A glutamate juts from a helix of our target, Dmd, and in the starting model three nanobody side chains gathered around it. Nearby, the target's strands offered a greasy patch of tyrosine, isoleucine and phenylalanine. The structures and binding effects I'll describe all came from computation, and only experiments could confirm them.

Here is the target: MKTKKEIKEQRKELKDSATSVSLVKKGDKRIASPSRICSLCGQQLSGMNYTKGKALSKVNHFHLQYSKYIYFDICADINNCYKNLRKRGEMD

And the starting nanobody: QLQLVESGGGLVQAGGSMRLSCAASGTISDMLMGWHRQAPGKQRELVAKIFGDEPGYDDSVKGRFTISRDNTKNTVYLQMNSLKVEDTAVYYCAAIYFTSFVKNYWGQGTQVTVSS

Computed backbone of the complex, before any changes:
Amino acid sequence: MKTKKEIKEQRKELKDSATSVSLVKKGDKRIASPSRICSLCGQQLSGMNYTKGKALSKVNHFHLQYSKYIYFDICADINNCYKNLRKRGEMD
Amino acid sequence: QLQLVESGGGLVQAGGSMRLSCAASGTISDMLMGWHRQAPGKQRELVAKIFGDEPGYDDSVKGRFTISRDNTKNTVYLQMNSLKVEDTAVYYCAAIYFTSFVKNYWGQGTQVTVSS
Repeated sequence: MKTKKEIKEQRKELKDSATSVSLVKKGDKRIASPSRICSLCGQQLSGMNYTKGKALSKVNHFHLQYSKYIYFDICADINNCYKNLRKRGEMD
Repeated sequence: QLQLVESGGGLVQAGGSMRLSCAASGTISDMLMGWHRQAPGKQRELVAKIFGDEPGYDDSVKGRFTISRDNTKNTVYLQMNSLKVEDTAVYYCAAIYFTSFVKNYWGQGTQVTVSS
């Protein structure tokens, strides 16, 4: 069972360890993948824009780059992580 | 469950050098390895990281500290040169494993004390 403090610290470690951190707003069409998922809580962050056939951001998130080929995404709003983790029984 | 064990800390005079080691209980080649430090009354901060062959450093240690790894020994090193009193802290080894969900691993820490 995770605490809010533990989740906050994990998010800080992920952001601190990233080579670059970008805020991606809901509605952004300049993203490469329709299958982005929050690495902490499993929230679907992107999807397909079927009108244009391109990927679309569905949720504000941080895009965390670690190398040329490796990235993680996390919800921009930590409360969204709390909500989703509680629904899965993984948080107090 | 990956275990990380730091060693090599201790007391050193300002201007001196020290090498920290982090022994892992399993394969680390696919992981982002890092050294963090926490001084009394301060937040823990990233000092150095390495992923593959790409190191990265906090500005406060660039040119003085070198991170390296030996994947055959599952060990990460932090060579610390030109040590300052401000480098006094508990140093932690950490690992991030990039899978479907993030997995994080931490060592117990080793004390580094730099005396003037």

Numbering runs sequentially along each chain, without an antibody scheme. Each variant was built on the running best and compared with it, so try guessing as we go.

Let's begin in the binder's CDR1 with L32→Y, where leucine rested against target Y66. This swap was predicted to impair binding. The variant had no reliable pose, so I can only infer that a bulky phenol suited the space less well.

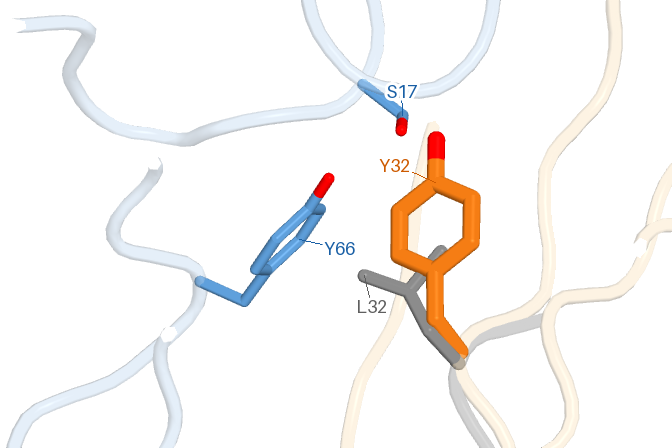
Binder swap L32→Y beside target S17 and Y66, with the old side chain gray, the new one orange and target residues blue. The close-ups each come from a single predicted structure, whose polar contacts are dashed; the text counts only contacts that most of the models share.

Over in CDR3, F98→L replaced a ring that touched all three members of that greasy patch, target Y66, I70 and F72. The prediction was impaired binding, with no dependable pose. Leucine kept the hydrophobic character but probably lacked the ring's reach.

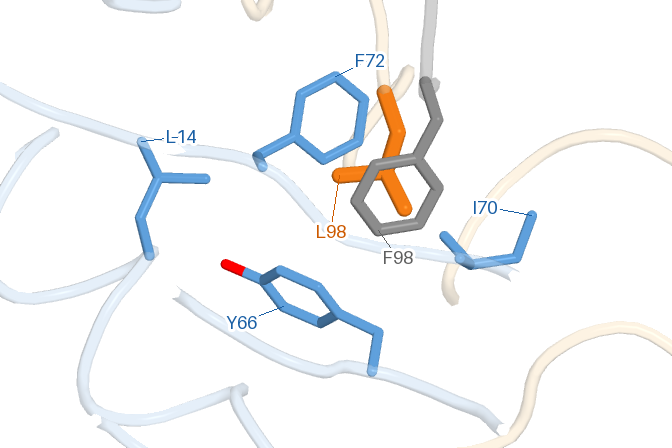
Binder swap F98→L with target L14, Y66, I70 and F72.

The next variant paired F98→Y, adding a hydroxyl to that ring, with T99→L, where threonine only grazed target F72. Together they were predicted to impair binding, and the nanobody's placement was uncertain. Burying a hydroxyl can be costly, but this pair couldn't separate the two effects.

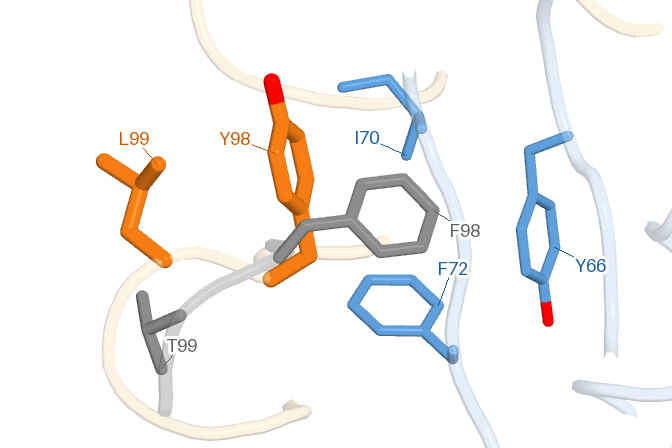
Binder swaps F98→Y and T99→L with target Y66, I70 and F72.

What about T99→L alone, at that glancing contact with target F72? It was predicted to impair binding too, leaving no trustworthy pose. The contacts didn't explain why, although threonine may have helped shape the loop.

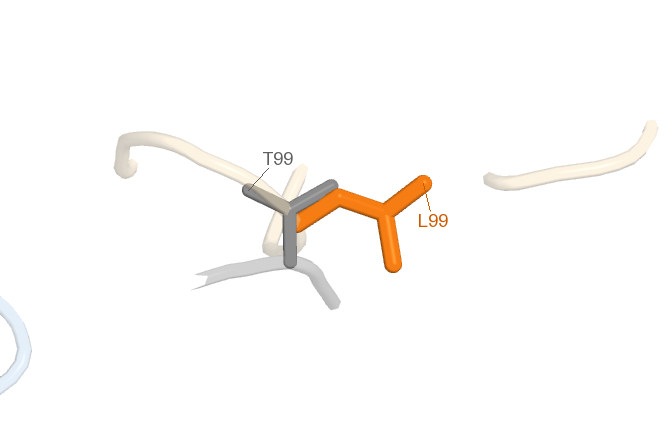
Binder swap T99→L, with no target residue close enough to draw.

Further along CDR3 came V102→L with N104→H. The valine nestled among target L14, S39, L40 and F72 and shared a backbone-to-backbone hydrogen bond with S39, while the asparagine hydrogen-bonded to target Q10 and E13. Modelled binding was impaired, and no convincing pose emerged. Both side chains grew, so either might have crowded its site.

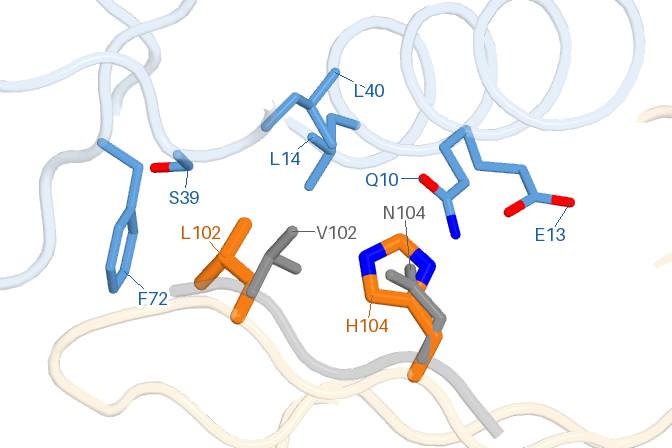
Binder swaps V102→L and N104→H with target Q10, E13, L14, S39, L40 and F72.

In the same loop, Y97→L replaced a tyrosine that just brushed target F72. This was predicted to improve binding, and the variant became the running best. Leucine made equally little contact, so any benefit was presumably indirect, perhaps through how CDR3 folded.

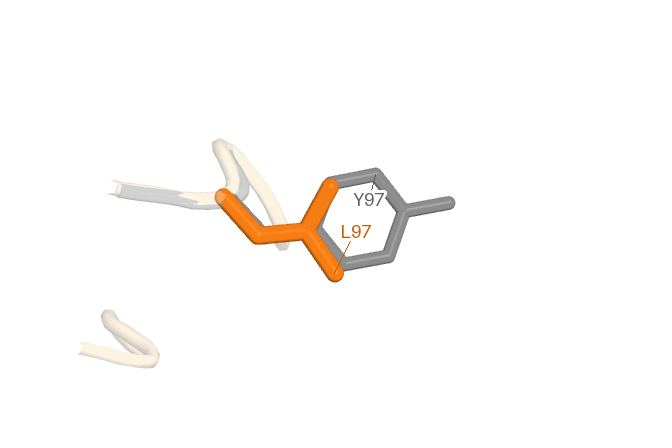
Binder swap Y97→L, with no target residue near enough to show.

On that background, S100→R changed a CDR3 serine that skimmed target I37 and S39. Predicted binding improved, and the arginine was carried forward. It only grazed target S39 in this model, so the contacts offered no clear explanation.

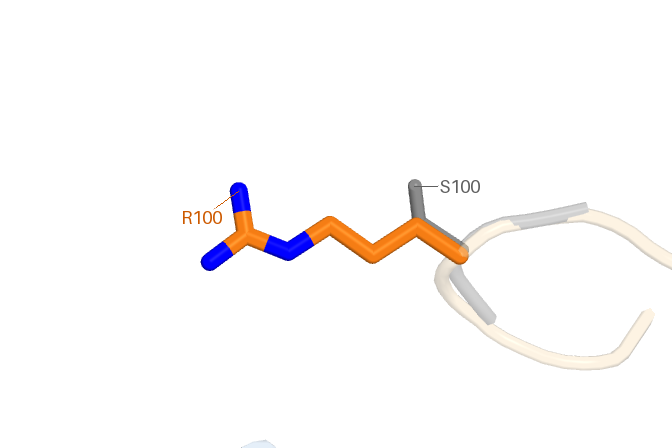
Binder swap S100→R, with no target residue within drawing range.

Now consider K49→H in CDR2 together with A95→K in CDR3. The original lysine lay against target S17, hydrogen-bonding to its backbone and to target T19, while the alanine hardly reached target E13. The pair was predicted to impair binding severely, and no pose could be trusted. Histidine may have been too short for those bonds, or the new lysine too large for alanine's place.

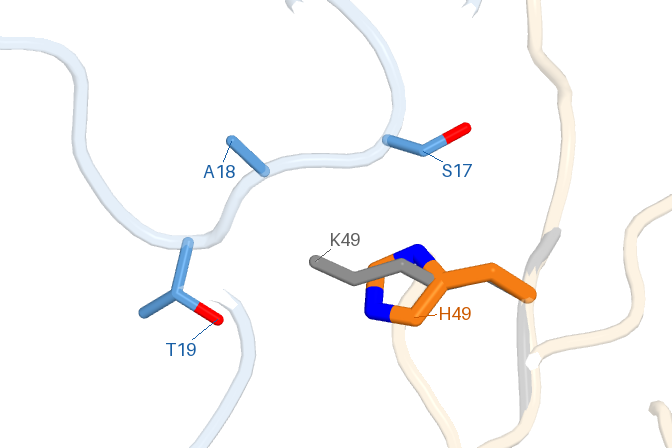
Binder swap K49→H, laid onto the earlier design's pose, with target S17, A18 and T19.

Also in CDR2, F51→G removed a ring that leaned on target S67 and I70 in the running best. Computed binding was greatly impaired, with the pose unresolved. Glycine probably left the target's isoleucine uncovered, and may also have loosened the loop.

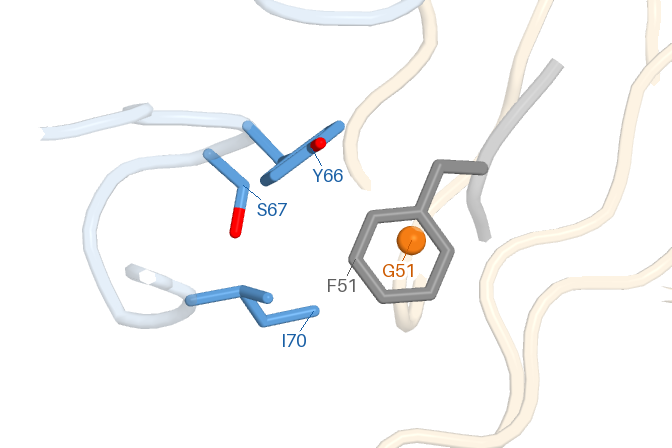
Binder swap F51→G with target Y66, S67 and I70.

Then F98→L was tried with the binder's L97 and R100 in place, the ring still spanning target Y66, I70 and F72. Here it was predicted to impair binding sharply, again without a reliable pose. The neighboring swaps apparently hadn't made the ring dispensable.

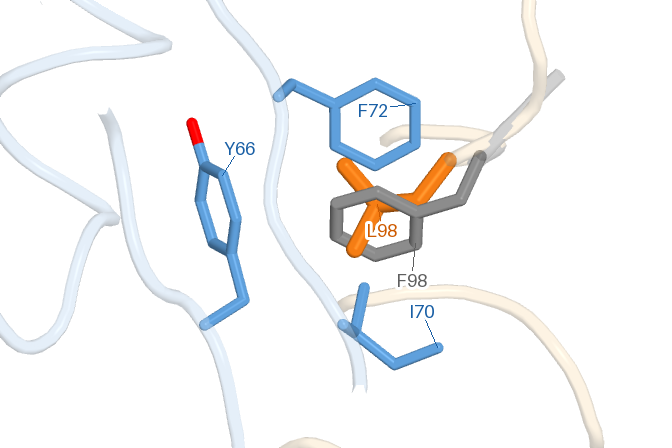
Binder swap F98→L beside target Y66, I70 and F72.

Back at the helix, N104→R put a positive charge where the binder's asparagine bonded to target Q10 and E13. The predicted result was strongly impaired binding and no credible pose. You might expect arginine to pair with glutamate, but it was probably too long for this spot.

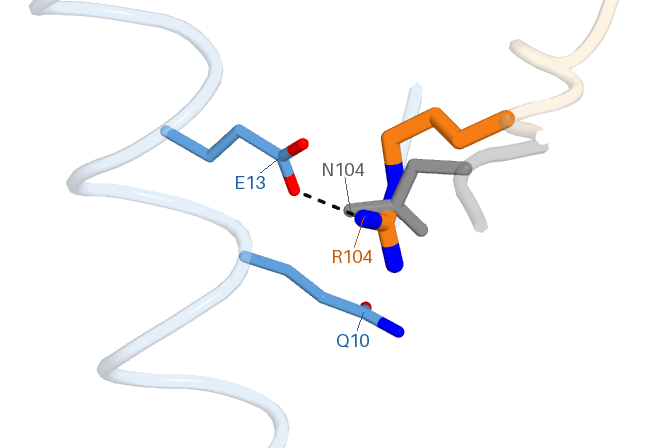
Binder swap N104→R with target Q10 and E13.

Another variant combined F51→L and F98→L, replacing the binder's rings against target S67 and I70, and against target Y66, I70 and F72, respectively. It was predicted to impair binding heavily and couldn't be placed with confidence. Since F98→L alone had done likewise, this told us little about the CDR2 leucine.

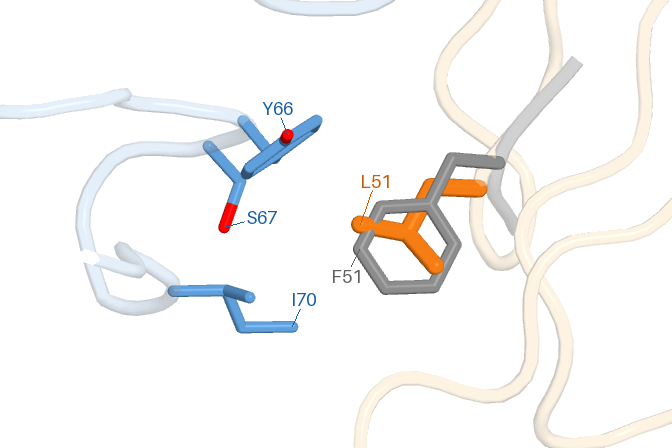
Binder swap F51→L with target Y66, S67 and I70.

With N104→S, the binder's asparagine, which pressed against target Q10 and hydrogen-bonded to both Q10 and E13, gave way to something smaller. The swap was predicted to improve binding and joined the running best. Serine kept both hydrogen bonds without pressing on the glutamine, suggesting that a compact polar group fitted more comfortably.

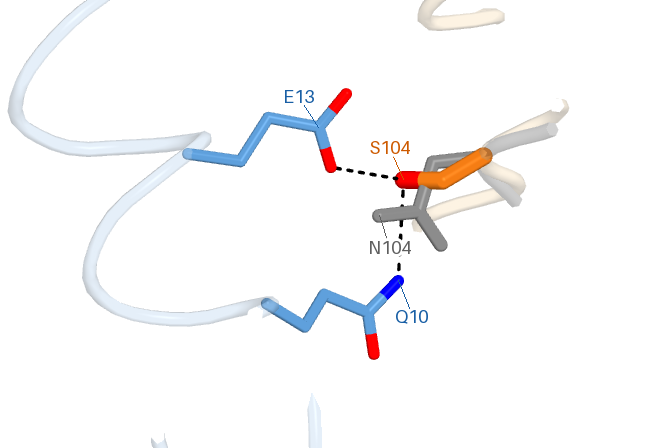
Binder swap N104→S beside target Q10 and E13.

From there, S104→T added a methyl group to the serine bridging target Q10 and E13. That impaired predicted binding, so serine stayed. Threonine touched both residues but hydrogen-bonded only to Q10. Elsewhere, binder W106 gained a hydrogen bond to target E13, and binder K49 lost one to the backbone of target A18. The methyl may have turned the hydroxyl away from its better position.

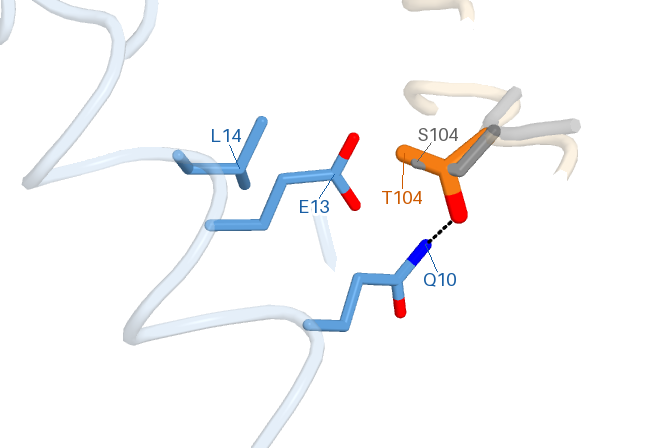
Binder swap S104→T with target Q10, E13 and L14.

Next, F51→L in CDR2 came with F101→L in CDR3. The first ring now touched target Y66, S67 and I70, and the second lay on target S39 and G42. The combination was predicted to improve binding, and both swaps were kept. Binder L51 retained target Y66 and I70, and binder L101 retained target S39, although binder K49 lost its bond to the target's A18 backbone. Leucine seemed to supply enough hydrophobic surface at both sites, but the contacts didn't explain the gain, and neither swap could claim it alone.

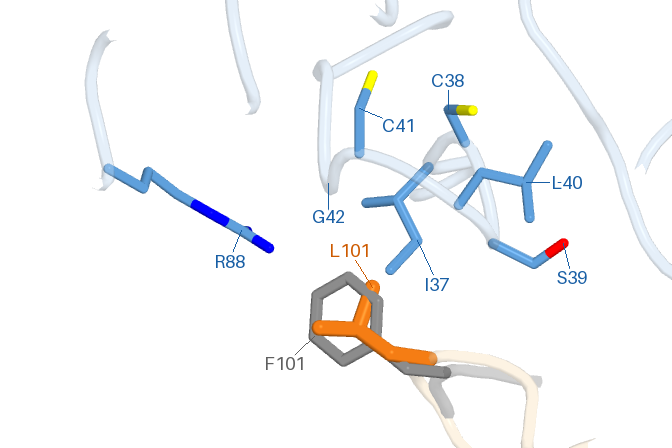
Binder swap F101→L with the target's I37 to G42 stretch and R88.

Near the base of CDR3, I96→R replaced an isoleucine tucked against target E13 and L14. Modelled binding was badly impaired. The arginine did form a salt bridge with target E13, as did the binder's framework R44. However, binder S104 lost both hydrogen bonds, and binder L32 lost contact with target S17. The new charge pairs apparently couldn't repay the disrupted packing and bonding.

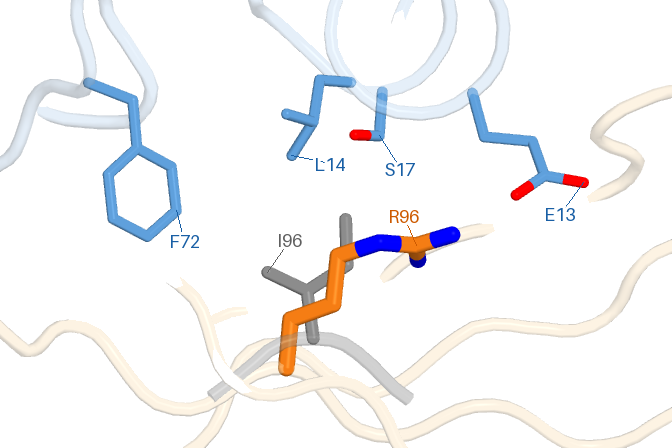
Binder swap I96→R with target E13, L14, S17 and F72.

F98→I put a branched side chain in place of the binder's ring across target Y66, I70 and F72. This was predicted to impair binding greatly. Isoleucine reached I70 and F72 but missed Y66, and binder L32 came away from target S17. Covering the whole patch seemed to matter.

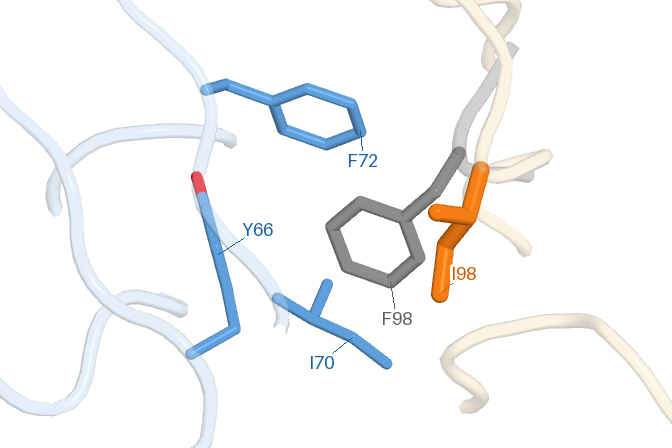
Binder swap F98→I with target Y66, I70 and F72.

And F98→L, at the same three-way contact in this running best? The prediction was again severely impaired binding. Leucine held only target F72, and binder L32 likewise lost target S17, supporting the idea that the patch needed a broad, flat ring.

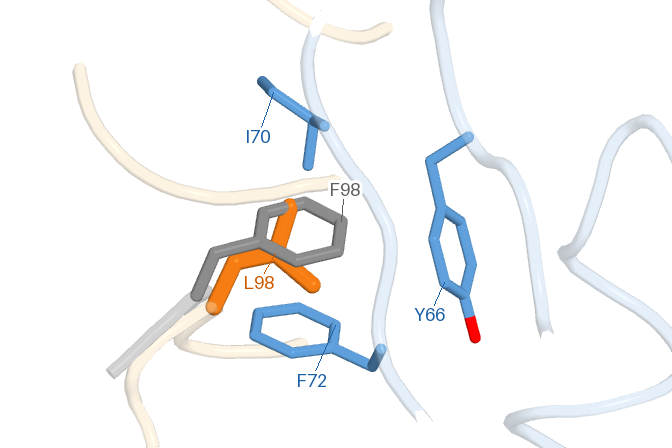
Binder swap F98→L against target Y66, I70 and F72.

So the overall best carried F51→L, Y97→L, S100→R, F101→L and N104→S. Together these were predicted to improve binding greatly over the start, in a confidently modelled interface where binder R100 now rested on target I37.

Here is its sequence: QLQLVESGGGLVQAGGSMRLSCAASGTISDMLMGWHRQAPGKQRELVAKILGDEPGYDDSVKGRFTISRDNTKNTVYLQMNSLKVEDTAVYYCAAILFTRLVKSYWGQGTQVTVSS

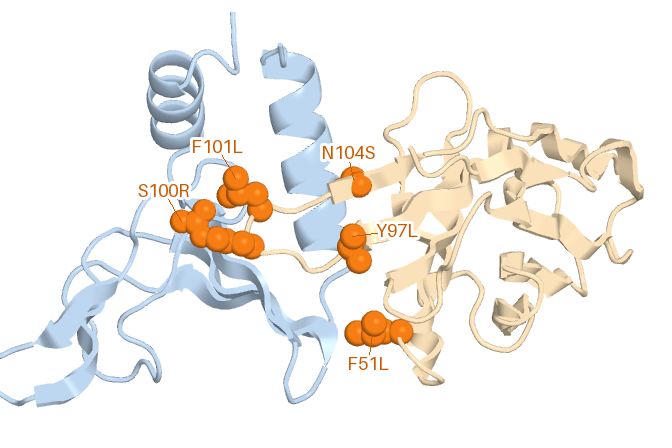
The whole final complex, with the target pale blue, the binder pale orange and side chains that differ from the start as orange spheres.

What, then, did this target want? The predictions favored phenylalanine at binder position 98 to span target Y66, I70 and F72, hydrophobic isoleucine at 96 against target E13 and L14, and a small serine at 104 to bond with target Q10 and E13. They favored leucines at binder positions 51 and 101 as a pair, plus L97 and R100 for less obvious reasons. The best design also kept its L32 on target Y66, its K49 bonded to target S17 and T19, and its V102 against the target's S39 loop, though those last two were never changed alone.

The predictions argued against shrinking the binder's ring at 98, stripping 51 to glycine, placing tyrosine at 32 or leucine at 99, and crowding 104. They also disfavored arginine at 96 or 104, however inviting the target's glutamate looked.